# Substitutions in a minibinder against a Planosporangium carrier domain

The target was a carrier domain-containing protein from Planosporangium.

Target sequence: MPEQTIADRVRRLVVEAAPIAVGRVHAGMVLTDDLGYDSLSLLELMGLLEAEFDLPPVDGDFRSVRTLQDAEDMVRRVLDARRSRPRTPA

Starting binder sequence: SDEELRRIREVYDRVYEKLKRMLFEEIYRRFGGSFFSEEEVEAFIDEILRDPMDKLRDRMLRRYLRRLRQ

Computed backbone of the complex, before any changes:
């Protein structure tokens, strides 16, 4: 699983939804304090992530997303939950 | 491009549906499920979401237009 690819995609969307112009980002950045996010920005980010990764609606978990790392971890957690379901092998 | 505008619309719709679900759940948690009809609750939700959703759409479109000029 290419975690670098997931992280790159999440970071691109975090930059896209940011209400201020941002350059390079790192995992420890706080979405509100460092990237200028407000409630609408966070909601847009959730919609972007759901569309990008074809996630089920992430209605409850997004309120715990404070940092860039939190967003990456959320996406990984949701994707891992889909992979952990029992398989239907041939 | 037409694809980017479809993506903006998709994201807008996802946010709108998320907010409707959250508000619907909050209204029924506070007032119970039988006090208002489903149609009354939805109309109220649509009314209160109009301004924030207009603001969000404007942000997304302004960002899109800015990117086109680059």
């Amino acid at each position: 699983m290419p975690e670098q690819t997931i992280a790159d995609r999440v970071r691109r969307l975090v930059v896209e939804a940011a209400p201020i112009a941002v350059g390079r980002v790192h995992a420890g950045m706080v979405l509100t304090d460092d990237l200028g996010y407000d409630s609408l920005s966070l909601l847009e980010l959730m919609g972007l992530l759901e569309a990008e990764f074809d996630l089920p609606p992430v209605d409850g978990d997004f309120r715990s997303v404070r940092t860039l790392q939190d967003a990456e971890d959320m996406v990984r957690r949701v994707l891992d939950a889909r992979r952990s379901r029992p398989r239907t092998p041939a | 491009s037409d694809e980017e505008l479809r993506r903006i619309r998709e994201v807008y719709d996802r946010v709108y549906e998320k907010l409707k679900r959250m508000l619907f759940e909050e209204i029924y948690r506070r007032f119970g499920g039988s006090f208002f009809s489903e149609e009354e609750v939805e109309a109220f939700i649509d009314e209160i979401l109009r301004d924030p959703m207009d603001k969000l759409r404007d942000r997304m479109l302004r960002r899109y237009l800015r990117r086109l000029r680059q």

Every complex described here was modeled, and every binding outcome is a prediction drawn from those models rather than a measurement.

1. The first variant was R59→Y/R63→E, in the binder's second helix. R59 had paired with target D38, rested on L40 and hydrogen-bonded to S41, while R63 had paired with target E44 and hydrogen-bonded to the E16 backbone. Against the parent sequence, here the starting binder, the predicted advantage went heavily to the parent. The variant could not be placed reliably on the target. Losing positive charge beside acidic residues was a likely cause, though the two substitutions were not separated here.

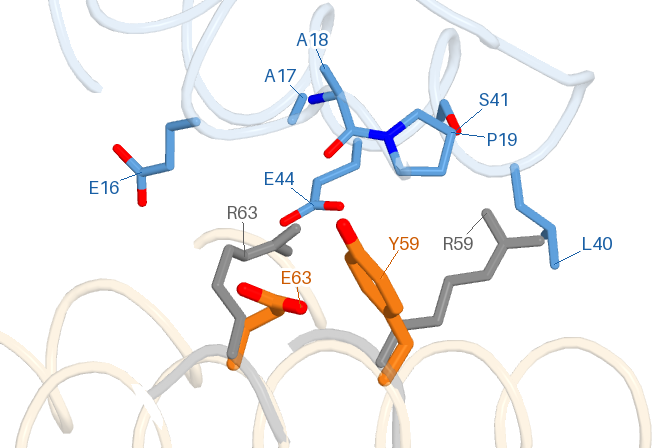
R59→Y/R63→E laid onto the parent's pose near target E16, L40, S41 and E44, with old side chains gray, new ones orange and target residues blue. Only one of the repeated predictions is pictured each time, with dashes for its possible hydrogen bonds; some don't hold up in repeat predictions, and the text doesn't count them.

2. In the first helix, L19→H replaced a leucine that lay against target L43. Judged against the parent sequence, it conferred diminished predicted binding. Histidine still reached L43, and binder K18 gained target M46, but binder R21 lost its salt bridge to target D59 and binder M22 left target F62. A polar ring probably suited this greasy spot less well than leucine.

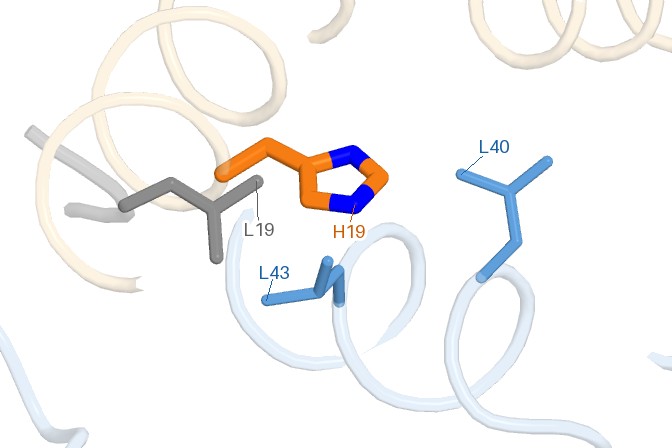
L19→H beside target L40 and L43.

3. R63→E, now alone, reversed the charge facing target E44 and the E16 backbone. When it was introduced into the parent sequence, predicted binding declined sharply, and no dependable binding mode emerged. Glutamate cannot donate a hydrogen bond to a backbone carbonyl, and it would presumably repel E44.

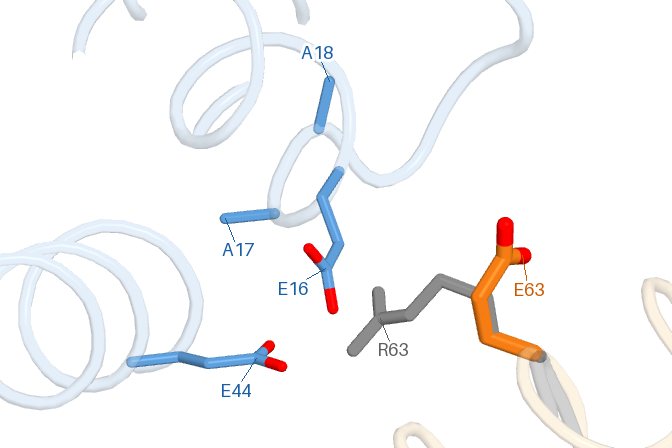
R63→E laid onto the parent's pose near target E16, A17, A18 and E44.

4. R63→H exchanged that same arginine, the partner of target E16 and E44, for a shorter, mostly neutral residue. Carrying it, the binder was severely impaired in predicted binding relative to the parent sequence. Its placement was again uncertain. Avoiding repulsion was apparently not enough, which suggested a need for positive charge and reach.

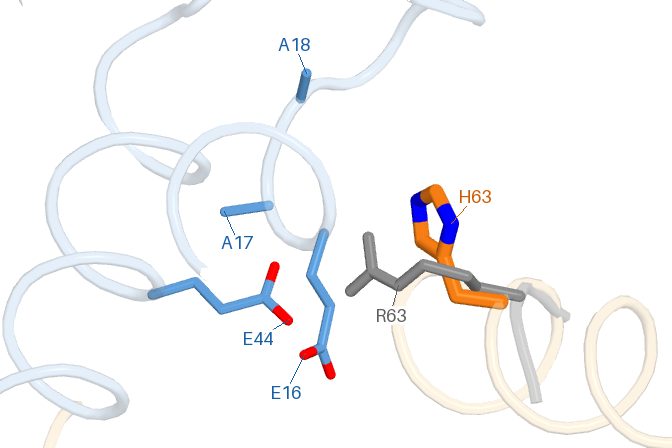
R63→H laid onto the parent's pose near target E16, A17, A18 and E44.

5. R59→L put a hydrocarbon side chain where arginine had met target D38, L40 and S41. It greatly weakened predicted binding relative to the parent sequence, and the modeling gave no trustworthy arrangement. Leucine could in principle lie against L40, so the missing charge and hydrogen bonding were the likelier problem.

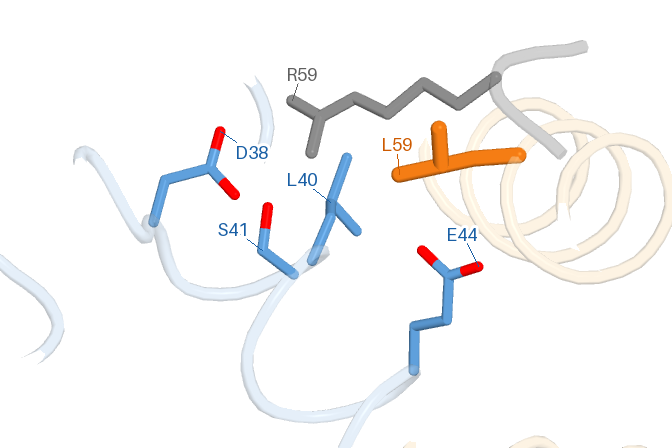
R59→L with target D38, L40, S41 and E44.

6. R59→K kept a positive charge at the position that touched target D38, L40 and S41. Between this variant and the parent sequence, predicted binding was roughly a tie. Lysine retained S41, formed its salt bridge with target E44 instead of D38, and hydrogen-bonded to the target's A17 backbone. This acidic patch seemed to accept either long cation. The parent kept its arginine.

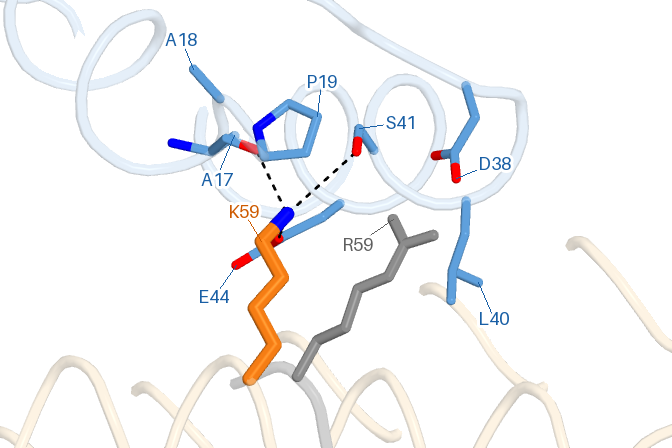
R59→K among target A17, D38, L40, S41 and E44.

7. Y12→L changed a first-helix tyrosine that had no persistent contact with the target. Judged against the parent sequence, it conferred improved predicted binding. Leucine made no lasting contact either, but binder K18 now lay against target L43, M46 and D59, while contacts with target A51, F62 and S41 dropped away. The effect was presumably indirect, perhaps through how the helices settled together. This variant became the parent sequence.

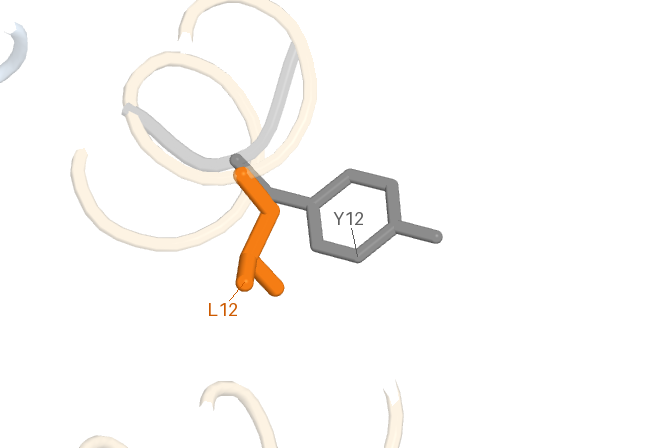
Y12→L, with no target residue near enough to draw.

8. K18→M/M60→P altered both helices. K18 had formed salt bridges with target E50 and D59 and leaned on L43 and M46, while M60 had rested on target E44. When the pair entered the parent sequence, predicted binding fell steeply, leaving no credible docked position. Methionine removed a well-paired charge and proline tends to break helices, so either or both could have been responsible.

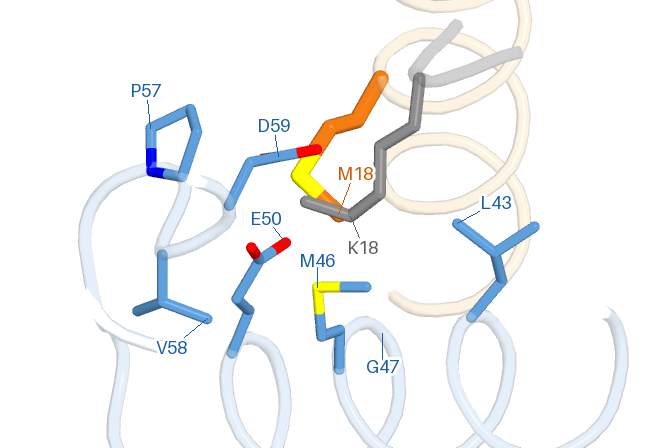
K18→M laid onto the parent's pose near target L43, M46, E50 and D59.

9. E25→K reversed a first-helix charge that had no regular partner on the target. Carrying it, the binder was essentially unchanged from the parent sequence in predicted binding. Lysine found no partner either and was not kept. Extra positive charge apparently offered little without an acidic residue to pair with.

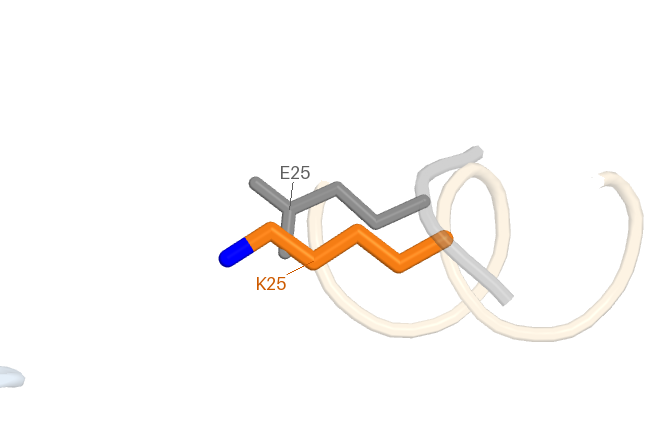
E25→K, with no target residue near enough to draw.

10. R59→H returned to the second-helix arginine, which in the current parent sequence paired with target D38. The substitution weakened predicted binding. Histidine only grazed target E44, and the D38 salt bridge was gone. Together with the leucine and lysine variants, this pointed to a preference for a long, reliably charged side chain.

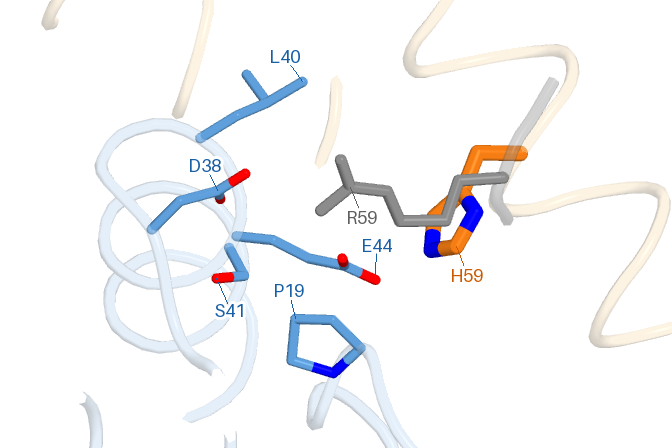
R59→H near target D38, L40, S41 and E44.

11. V15→Y enlarged a small first-helix residue that sat against target L43. In predicted binding, the advantage lay with the parent sequence by a wide margin. No well-defined complex was obtained, so the explanation remained tentative, but a tyrosine ring may have been too bulky where binder and target helices came close.

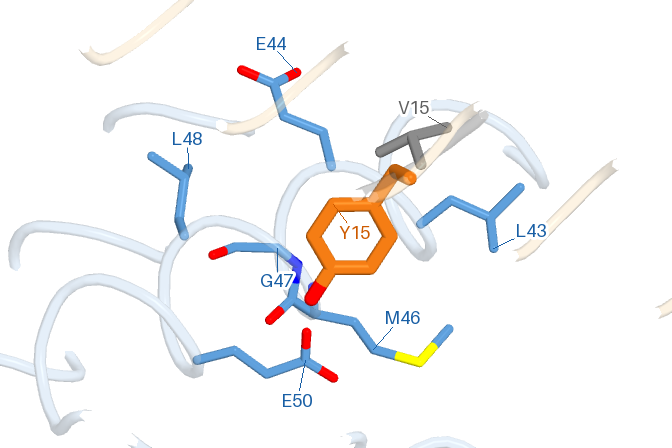
V15→Y laid onto the parent's pose near target L43, E44, M46 and G47.

12. L19→Y, a turn farther along, replaced the leucine that also touched target L43. Judged against the parent sequence, it conferred greatly diminished predicted binding. Tyrosine kept L43 and the binder regained target A51 and F62, but binder V11, R14 and K18 lost packing against target E44, G47 and D59, respectively. As with histidine, a ring may have disturbed the seating of the first helix.

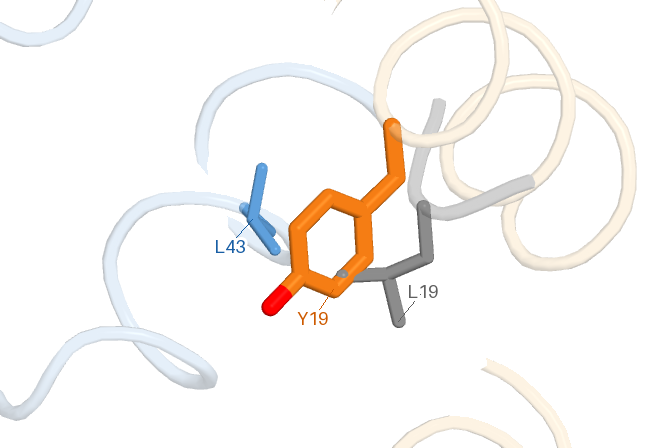
L19→Y beside target L43.

13. F24→R/R63→K combined a first-helix position lacking stable target contact with the arginine that held target E16 and E44. When both were introduced into the parent sequence, predicted binding improved. K63 preserved the E44 salt bridge and hydrogen-bonded to the backbones of target E16 and A17, while R24 stayed out of the interface. Elsewhere, packing shifted, with gains at target A51, P57 and L40 and losses at E44, G47 and L43. Lysine plausibly supplied the charge that glutamate and histidine had lacked, but neither substitution could be credited alone. Both were carried forward.

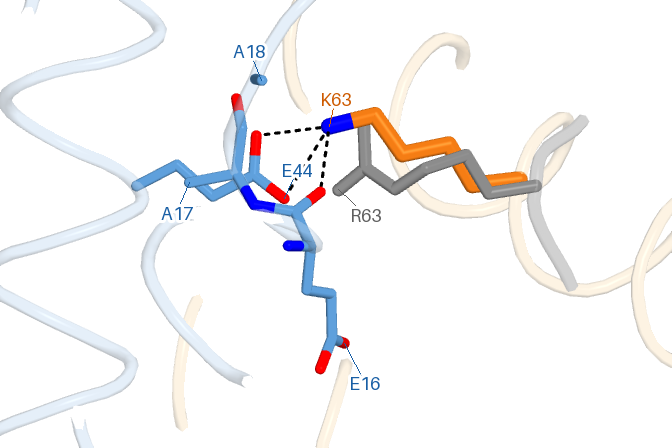
R63→K with target E16, A17, A18 and E44.

14. K55→E reversed the charge of a second-helix residue lying on target L40. Carrying it, the binder was improved in predicted binding over the parent sequence. Glutamate still lay on L40, and the only other change was the loss of an on-and-off hydrogen bond from binder R59 to target S41. The contacts did not explain the gain, although an acid one turn from R59 might have steadied the helix. This variant became the parent sequence.

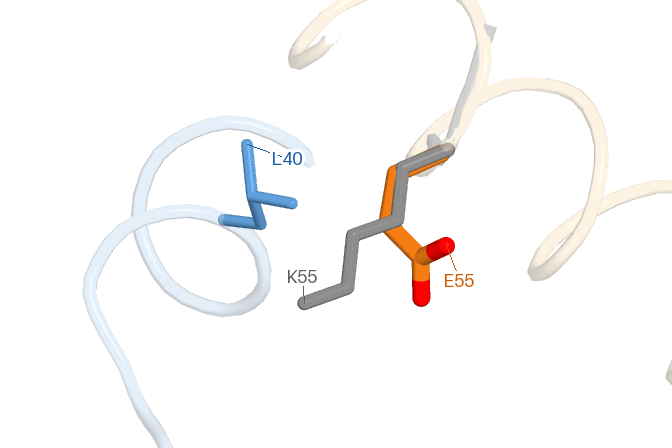
K55→E beside target L40.

15. R7→Y/L19→F placed aromatic rings in the first helix. R7 had paired with target E16 while sitting near the like charge of target R12, and L19 had touched target L43. The pair greatly weakened predicted binding relative to the parent sequence. Y7 lay against target L48 and A51, F19 stayed on L43, and binder E10 lost target A51. The missing salt bridge, another ring at position 19, or both may have been responsible.

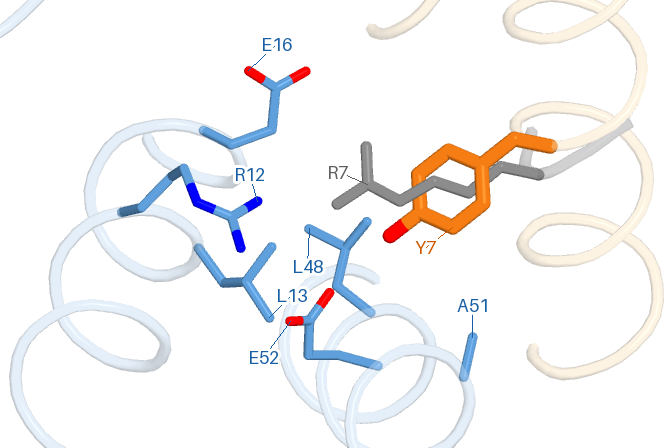
R7→Y near target R12, E16, L48 and A51.

16. M60→N put a short amide in place of the second-helix methionine resting on target E44. Set against the parent sequence, the variant was at a large predicted disadvantage. Asparagine did hydrogen-bond to E44, but binder R7 switched from target E16 to E52, and binder E10 left target A51. The new hydrogen bond probably could not repay the loss of methionine's nonpolar packing and its greater tendency to form a helix.

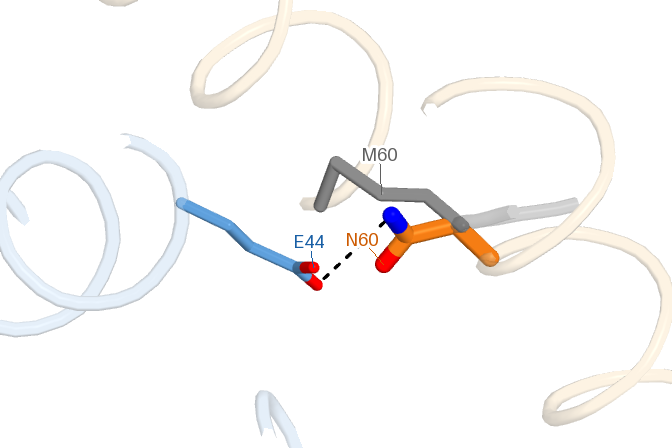
M60→N beside target E44.

17. R7→Q/K18→G removed positive charges from the first helix. R7 had paired with target E16, and K18 had bridged target E50 and D59 while touching M46. Judged against the parent sequence, the pair conferred diminished predicted binding. Q7 had no lasting partner and G18 only brushed D59. Binder R14 picked up target D54 and the L55 backbone, apparently too little to compensate. Glycine may also have loosened the helix, but the individual costs remained unresolved.

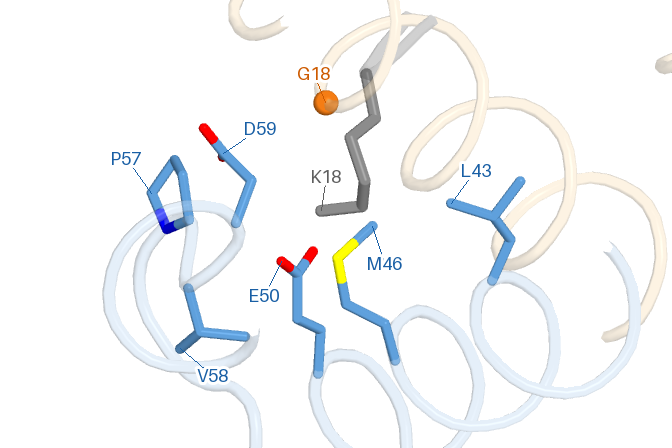
K18→G near target L43, M46, E50 and D59.

18. R14→E/R21→E reversed charges along the first helix. R14 had paired with target E50 and touched A51, while R21 had paired with target D59 and touched P57. When these entered the parent sequence, predicted binding declined sharply. E14 now sat near the like charge of target E50, and E21 had no consistent contact. Lost attraction and added repulsion were likely causes, though neither substitution was tested alone.

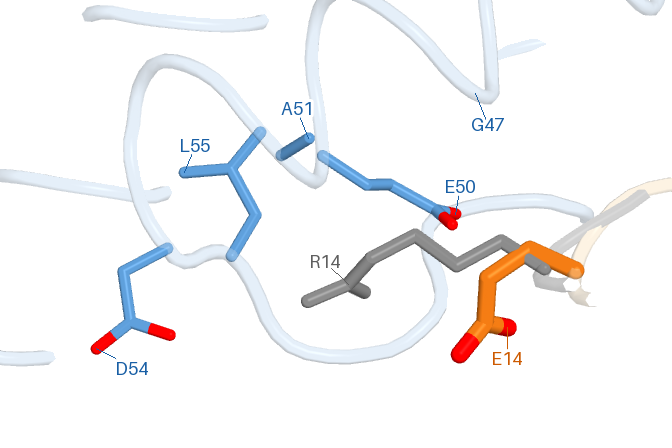
R14→E near target G47, E50, A51 and D54.

The best design overall was variant 14, carrying Y12→L/F24→R/K55→E/R63→K. Its interface was modeled with confidence, and its predicted binding was far better than that of the starting binder.

Final binder sequence: SDEELRRIREVLDRVYEKLKRMLREEIYRRFGGSFFSEEEVEAFIDEILRDPMDELRDRMLRKYLRRLRQ

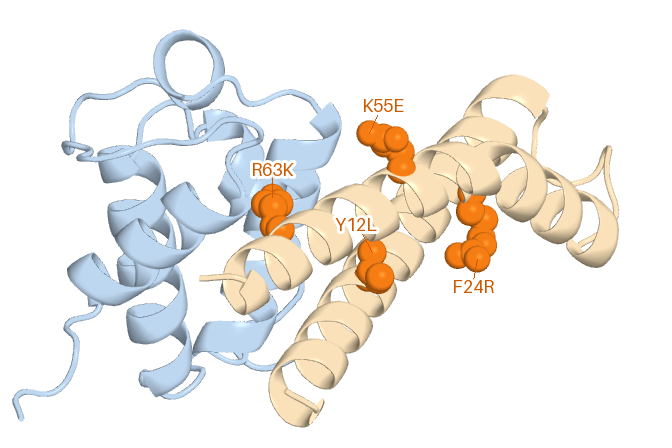
The whole final complex, with the target pale blue, the binder pale orange and side chains that differ from the start as orange spheres.

So what did this target want from a binder? The predictions favored long, positive side chains aimed at its acidic residues. In the binder's second helix, that meant arginine or lysine at positions 59 and 63, facing target D38, E44 and the backbone around E16 and A17. In the first helix, the favored design kept R7 against target E16, and R14, K18 and R21 against target E50 and D59, although these positions were changed only in combinations.

Between the charged patches, the predictions favored nonpolar side chains without rings: binder V15 and L19 on target L43, and binder M60 against target E44. Binder V11 and L56 also packed there but were never varied. Leucine at binder position 12, glutamate at 55 and the R24/K63 pair were favored too, so gains came from keeping the central chemistry while adjusting its surroundings.

The predictions disfavored neutral replacements at binder positions 59 and 63, acids facing the target's acids, rings at 15 or 19, and a short polar residue at 60, even one that added a hydrogen bond.